# Substitutions in a nanobody against a Photobacterium DUF1499 protein

The starting design was a 121-residue nanobody (VHH), modelled against a largely helical face of its target, a DUF1499 domain-containing protein from Photobacterium. All structures and outcomes described here were computed, and none was measured in the laboratory.

Target sequence: MKIIGFITAIGGLISGCADPQATPWQRQIDMPCDNKSHCVSTLEQREKFKLAPFTLTAKGIQRWSDIIAVAQTLPGAKLIEHDDTYFHIEVTSAVFGFVDDFEVKQHAQQLHVRSISRSGYSDFGVNRKRAHQFRTQLVEQQLIHDTSTTSD

Starting nanobody: QVQLVESGGGLVQAGGSLRLSCAASGFTVRSNSMRWYRQAPGKEREWVAAIMRGGGFTYYADSVKGRFTISRDNAKNTVYLQMNSLKPEDTAVYYCNVLKDIGTKYVPDYWGQGTQVTVSA

The predicted pose of the binder on its target:
Amino acid sequence: MKIIGFITAIGGLISGCADPQATPWQRQIDMPCDNKSHCVSTLEQREKFKLAPFTLTAKGIQRWSDIIAVAQTLPGAKLIEHDDTYFHIEVTSAVFGFVDDFEVKQHAQQLHVRSISRSGYSDFGVNRKRAHQFRTQLVEQQLIHDTSTTSD
Amino acid sequence: QVQLVESGGGLVQAGGSLRLSCAASGFTVRSNSMRWYRQAPGKEREWVAAIMRGGGFTYYADSVKGRFTISRDNAKNTVYLQMNSLKPEDTAVYYCNVLKDIGTKYVPDYWGQGTQVTVSA
Repeated sequence: MKIIGFITAIGGLISGCADPQATPWQRQIDMPCDNKSHCVSTLEQREKFKLAPFTLTAKGIQRWSDIIAVAQTLPGAKLIEHDDTYFHIEVTSAVFGFVDDFEVKQHAQQLHVRSISRSGYSDFGVNRKRAHQFRTQLVEQQLIHDTSTTSD
Repeated sequence: QVQLVESGGGLVQAGGSLRLSCAASGFTVRSNSMRWYRQAPGKEREWVAAIMRGGGFTYYADSVKGRFTISRDNAKNTVYLQMNSLKPEDTAVYYCNVLKDIGTKYVPDYWGQGTQVTVSA
């Protein structure tokens, strides 16, 4: 049995450098949240961690680069990795100095979104607020359908 | 081939203004969202501003809101960054950037060589 769950946090330790021979970043986008109040995900069913779906418009399907660009406008965002269906942003909170990981994957005409803090008992709602900002900007750009009547 | 060339950097006193240009070739700035980044000595590269394709929505980092303006001239295939009320902390190399959708699953990331902006106290 092969275990593909080991995550090397090398990217979060390096000031301006990544070692090309280091163990590749392990994507966490498909993982559920842990039990701490510092994570939200579209794949979670538990109300405390759950995000409503992000459903792509026809424009959103064709303009993945714009979805990446919107995410990069989030406060404190730094794009770490991207390809044609996935991106990873590190987000540094100006108020608390915490580092959060914001991951997005395009699948089956939806965006799966996961936002989690690397440390701390609670994020004081920061990860959910960030996901809401992202949703609002994508709706404004007509990249996802407007279902904002539901709470995030 | 895709190419981005920044210009317009220089030395300016605090409170002054500069206008950076990013001349694009190999694609059109009208059909692509364009961005400016900067990197100060000893610091990580940071995003500064973006202009989206289509409706021309603009976005700014909090540190530059109200002072910097991103725009484009489709006829010249050029993106601009107007920088007003410059502060010493704006000192950095400024880079132009585009992510292109090329009709495949690959979204290539293109960067210019950068232009130096130095703001003296």

Numbering runs sequentially along each chain and follows no antibody convention. Residues belong to the nanobody unless identified as the target's.

From CDR1, S33 hydrogen-bonded to target D66 and R35 to target Q72. In CDR2, M52 lay against target D66, A69 and Q141, R53 formed a salt bridge with target D66, and F57 and Y59 met the helix bearing target Q141. CDR3 covered target S65, I68, H82 and D84. The framework also took part: Y37 hydrogen-bonded to target Q72, W47 rested on target T73, and E44 paired with target K78.

Each mutant was compared with the parent sequence, meaning the best design at that point.

## K105→R

The K105→R mutant performed about as well as the starting design in silico. In CDR3, K105 had leaned on target D84 and shared a backbone-to-backbone hydrogen bond with it, whereas arginine only grazed that residue. The positive charge was conserved, and the close contact was apparently dispensable. The parent sequence stayed the same.

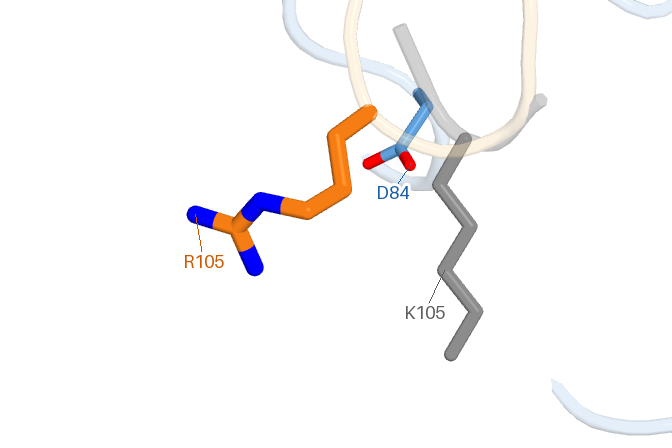
K105→R beside target D84, with the old side chain in gray, the new one in orange and the target in blue. Dashes in these pictures mark polar contacts in a single prediction; the text counts only contacts that most of the models share.

## Y106→R

With Y106→R, the modelled interface improved. This CDR3 tyrosine had only brushed target D84, and the arginine made no persistent contact at all. A positive charge might suit the neighbourhood of an aspartate, but the contacts did not explain the gain. R106 was carried forward.

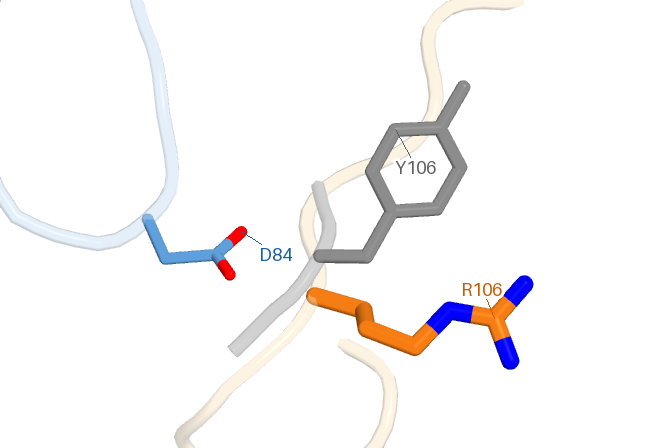
The Y106→R substitution, shown with target D84.

## S33→K + L99→V

The double mutant S33→K + L99→V was expected to be a far weaker binder than the parent sequence. In the parent, S33 hydrogen-bonded to target D66, and L99 of CDR3 lay against target I68. The mutant could not be placed reliably on the target, so its contacts were unknown.

Although lysine complements aspartate in charge, it may have been too long for a site that held serine, while valine may have been too short to reach target I68. The two effects could not be separated, and neither substitution was kept.

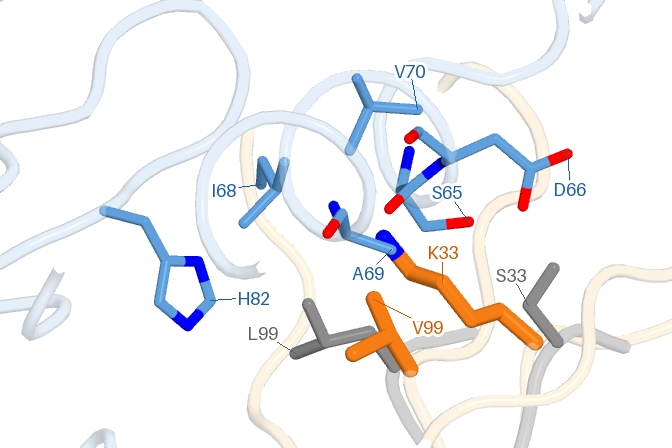
S33→K + L99→V laid onto the parent's pose, among target residues including D66, I68 and H82.

## R53→I

The modelled interface deteriorated sharply with R53→I. This CDR2 arginine had formed a salt bridge with target D66, hydrogen-bonded to target S65 and lain alongside target R63, despite their like charges. Isoleucine can make neither polar interaction, and no dependable binding orientation emerged. The arginine's bonds therefore seem to have outweighed any repulsion from target R63. R53 was retained.

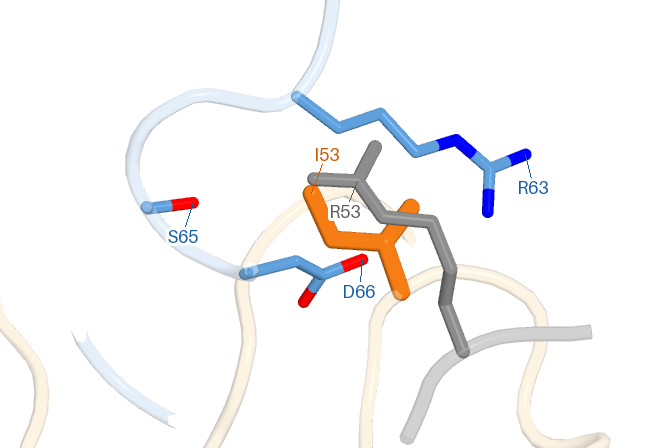
R53→I with target R63, S65 and D66.

## S33→N + F57→Y

The S33→N + F57→Y mutant underperformed in silico. Asparagine preserved the hydrogen bond to target D66 and added contact with target A69. In CDR2, F57 had rested on target E140 and Q141, but tyrosine kept only the latter contact, and the nanobody shifted on the target.

Both substitutions add a little bulk, and either could have nudged a closely fitted surface out of register. The pair was discarded.

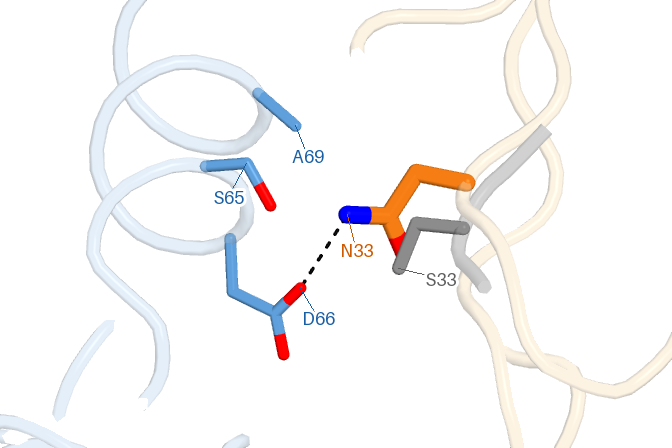
The S33→N substitution near target S65, D66 and A69.

## M52→S

M52→S gave a mutant expected to bind much more weakly. The methionine had spanned target D66, A69 and Q141, linking CDR2 to separate helical segments. With serine, the model found no convincing placement for the nanobody. A short polar side chain probably left that space unfilled and removed nonpolar packing on which the arrangement depended. The parent sequence kept M52.

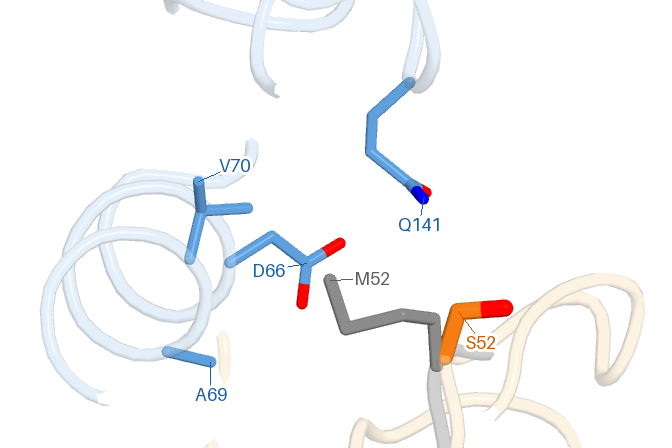
M52→S superimposed on the parent's pose, with target D66, A69, V70 and Q141.

## T104→L + D109→V

Together, T104→L + D109→V left the modelled interface about as good as before. Position 104 had no lasting target contact as either threonine or leucine, and position 109 only skimmed target H82 as either aspartate or valine. Hydrophobic side chains generally help when they become buried, and these CDR3 positions apparently offered little burial. Neither substitution was adopted.

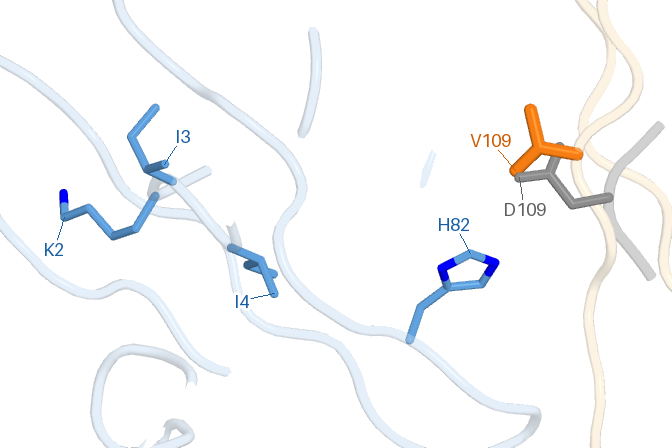
D109→V with target H82, K2, I3 and I4.

## S33→R + R106→N

The S33→R + R106→N mutant underperformed by a wide margin in silico. S33 had hydrogen-bonded to target D66, R106 had lacked a stable partner, and the mutant had no trustworthy docked structure. Crowding at position 33 was the likelier cause, since that residue lay within the interface, although this pair alone could not establish it. The parent sequence was unchanged.

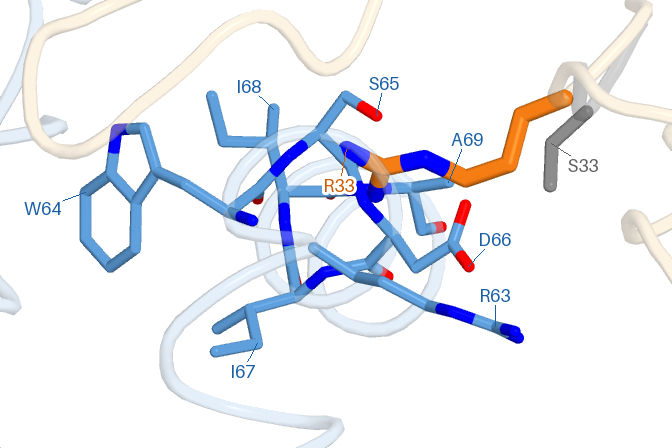
S33→R laid onto the parent's pose, beside target residues R63 to A69.

## R106→Q

R106→Q was expected to bind about as well as the parent sequence. Neither side chain held a steady contact with the target, though the nanobody's position shifted. Because neutral glutamine served as well as arginine, the earlier gain at this position may have come from removing tyrosine more than from adding charge. R106 stayed in place.

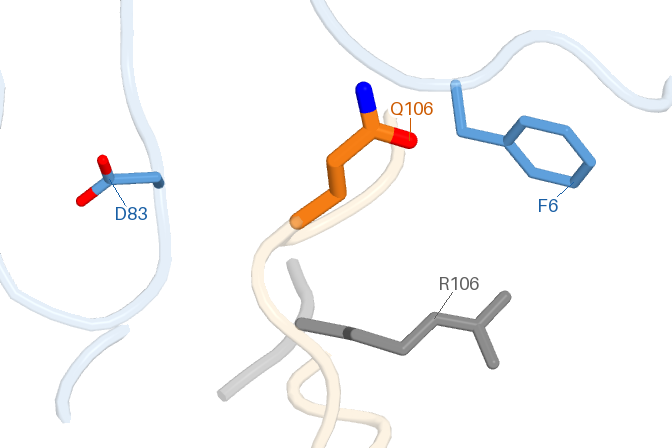
R106→Q with target F6 and D83, the parent nanobody laid onto the mutant's pose.

## M52→F + G54→D

The CDR2 mutant M52→F + G54→D outperformed the parent sequence in silico. Phenylalanine kept the methionine's contacts with target D66, A69 and Q141 and extended them to target V70 and T73. Where G54 had made no regular contact, aspartate formed salt bridges with target K59 and R63. Nearby, the nanobody's Y59 gained a hydrogen bond to target E140.

Each substitution had a plausible benefit: the ring covered more of the helical surface, and the carboxylate complemented a basic patch. Their separate contributions were unknown, and both entered the parent sequence.

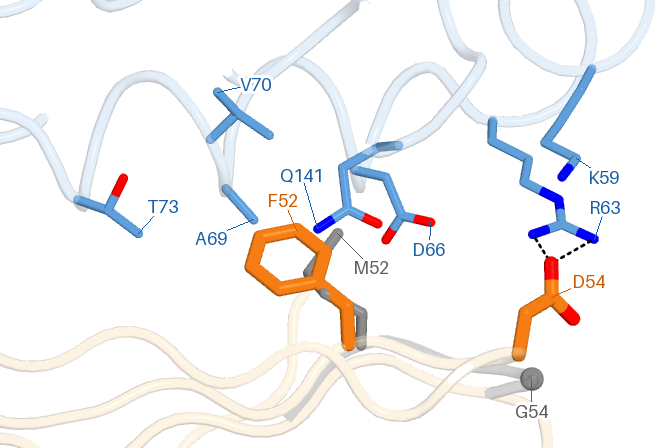
M52→F + G54→D with target K59, R63, D66, A69, V70, T73 and Q141.

## F52→L

After F52→L, the modelled interface deteriorated greatly. Leucine reached only target Q141, losing the ring's contacts with target D66, A69, V70 and T73. The nanobody also moved: its Y59 lost contact with target Q137 and the hydrogen bond to target E140, while V107 slid from target S65 to target D84.

Hydrophobicity alone thus appeared insufficient at position 52. Long methionine and broad phenylalanine both spanned the site, whereas leucine, and presumably serine, lacked the necessary reach or shape. F52 was retained.

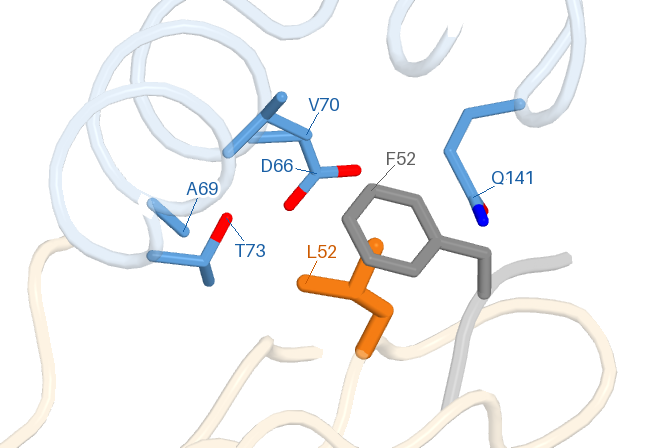
F52→L among target D66, A69, V70, T73 and Q141.

## S33→R

On its own, S33→R was expected to make a far weaker binder. The parent's serine hydrogen-bonded to target D66, but with arginine no credible complex was predicted. This substitution was therefore enough to cause a large loss without R106→N, albeit in a newer parent sequence. The likely lesson is that an opposite charge cannot help if the side chain carrying it does not fit. S33 remained.

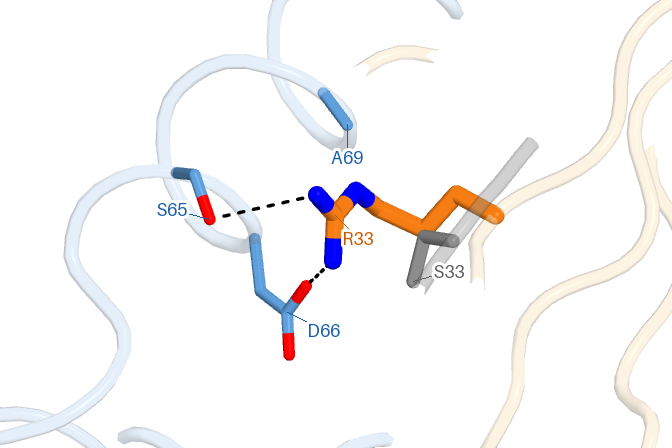
S33→R next to target S65, D66 and A69.

## S33→Y + R35→L

In silico, S33→Y + R35→L severely underperformed. The original CDR1 residues had hydrogen-bonded to target D66 and Q72, respectively, and the mutant's position on the target was too uncertain to assign contacts. Tyrosine may have overfilled position 33, and a leucine side chain cannot replace the hydrogen bond from R35. Either could account for the loss, and both were dropped.

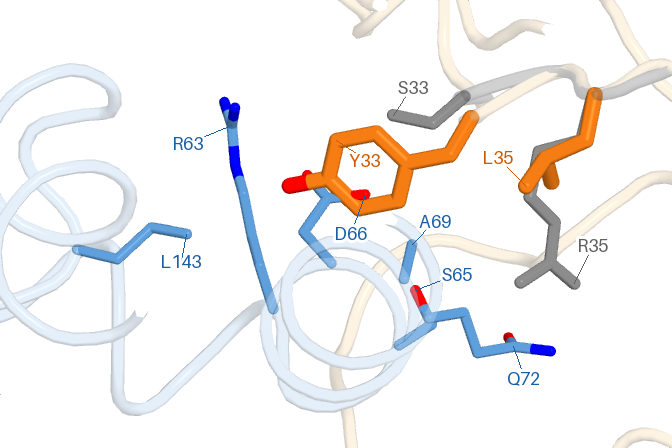
S33→Y + R35→L overlaid on the parent's pose, with target residues including D66, A69 and Q72.

## A50→I

The A50→I mutant was expected to be a stronger binder. This CDR2 alanine had made glancing contact with target T73, and isoleucine lightly touched both target A69 and T73. The larger nonpolar side chain may have filled spare room or supported neighbouring residues, but such light contacts gave only a partial explanation. I50 joined the parent sequence.

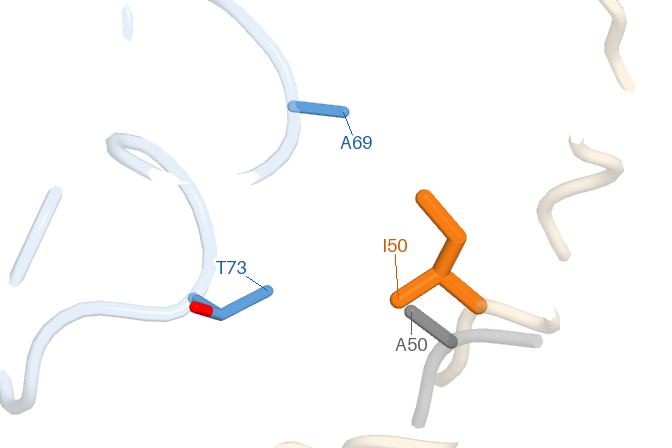
A50→I with target A69 and T73.

## S31→E + P108→Y + D109→E

The modelled interface improved with S31→E + P108→Y + D109→E. Positions 31 in CDR1 and 108 in CDR3 had no sustained target contact before or after, and position 109 still only grazed target H82. Elsewhere in CDR3, T104 came to rest on target I61, while V107 lost contact with target S65.

Replacing proline could have let the loop settle differently, but the direct contacts did not account for the gain, and no single substitution could be credited. All three were carried forward.

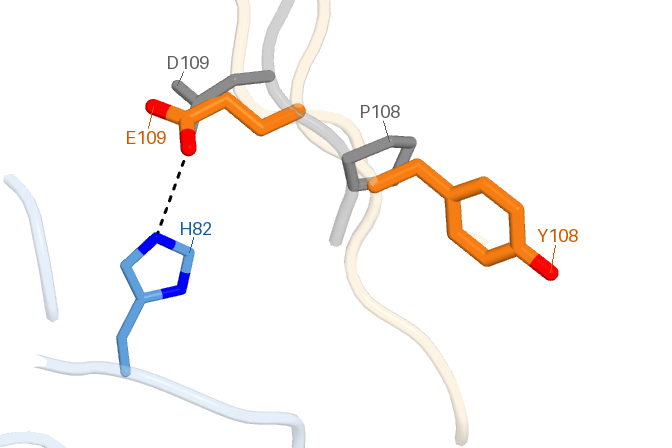
P108→Y + D109→E, shown with target H82.

## S31→E + A50→I + M52→F + G54→D + Y106→R + P108→Y + D109→E

The best design overall combined these seven substitutions. It far outperformed the starting design in silico, and its interface was predicted with confidence.

Final nanobody: QVQLVESGGGLVQAGGSLRLSCAASGFTVRENSMRWYRQAPGKEREWVAIIFRDGGFTYYADSVKGRFTISRDNAKNTVYLQMNSLKPEDTAVYYCNVLKDIGTKRVYEYWGQGTQVTVSA

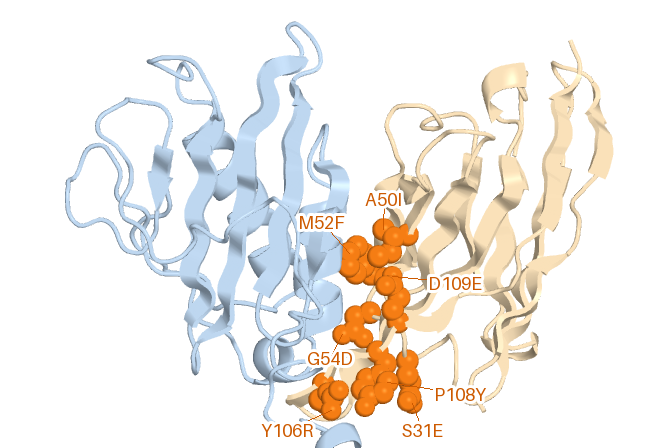
The whole final complex, with the target in pale blue, the nanobody in pale orange and the side chains that differ from the start as orange spheres.

## What the predictions favored

The predictions favored a nanobody that covered the target helix around A69, V70 and T73 and met the adjacent charged residues with suitable partners. Position 52 needed a side chain able to span from that helix to target Q141, and phenylalanine covered the most of this surface. Beside it, R53 engaged target S65 and D66, while D54, introduced together with F52, paired with target K59 and R63. Position 33 did best as a small serine bonded to target D66, and isoleucine was preferred to alanine at position 50.

Around this core, R35 and Y37 bonded to target Q72, E44 paired with target K78, and the aromatic W47, F57 and Y59 supplied packing. L99 and D101 held CDR3 against target S65. None of these was substituted alone, so their importance was inferred mainly from their contacts. Positions 104 to 106, 108 and 109 tolerated the changes made around the interface's edge, and gains there had no clear basis in direct contacts.

The predictions argued against long or bulky residues at position 33, even positively charged ones, against serine or leucine at position 52, and against trading the polar bonds of R53 for a nonpolar side chain such as isoleucine.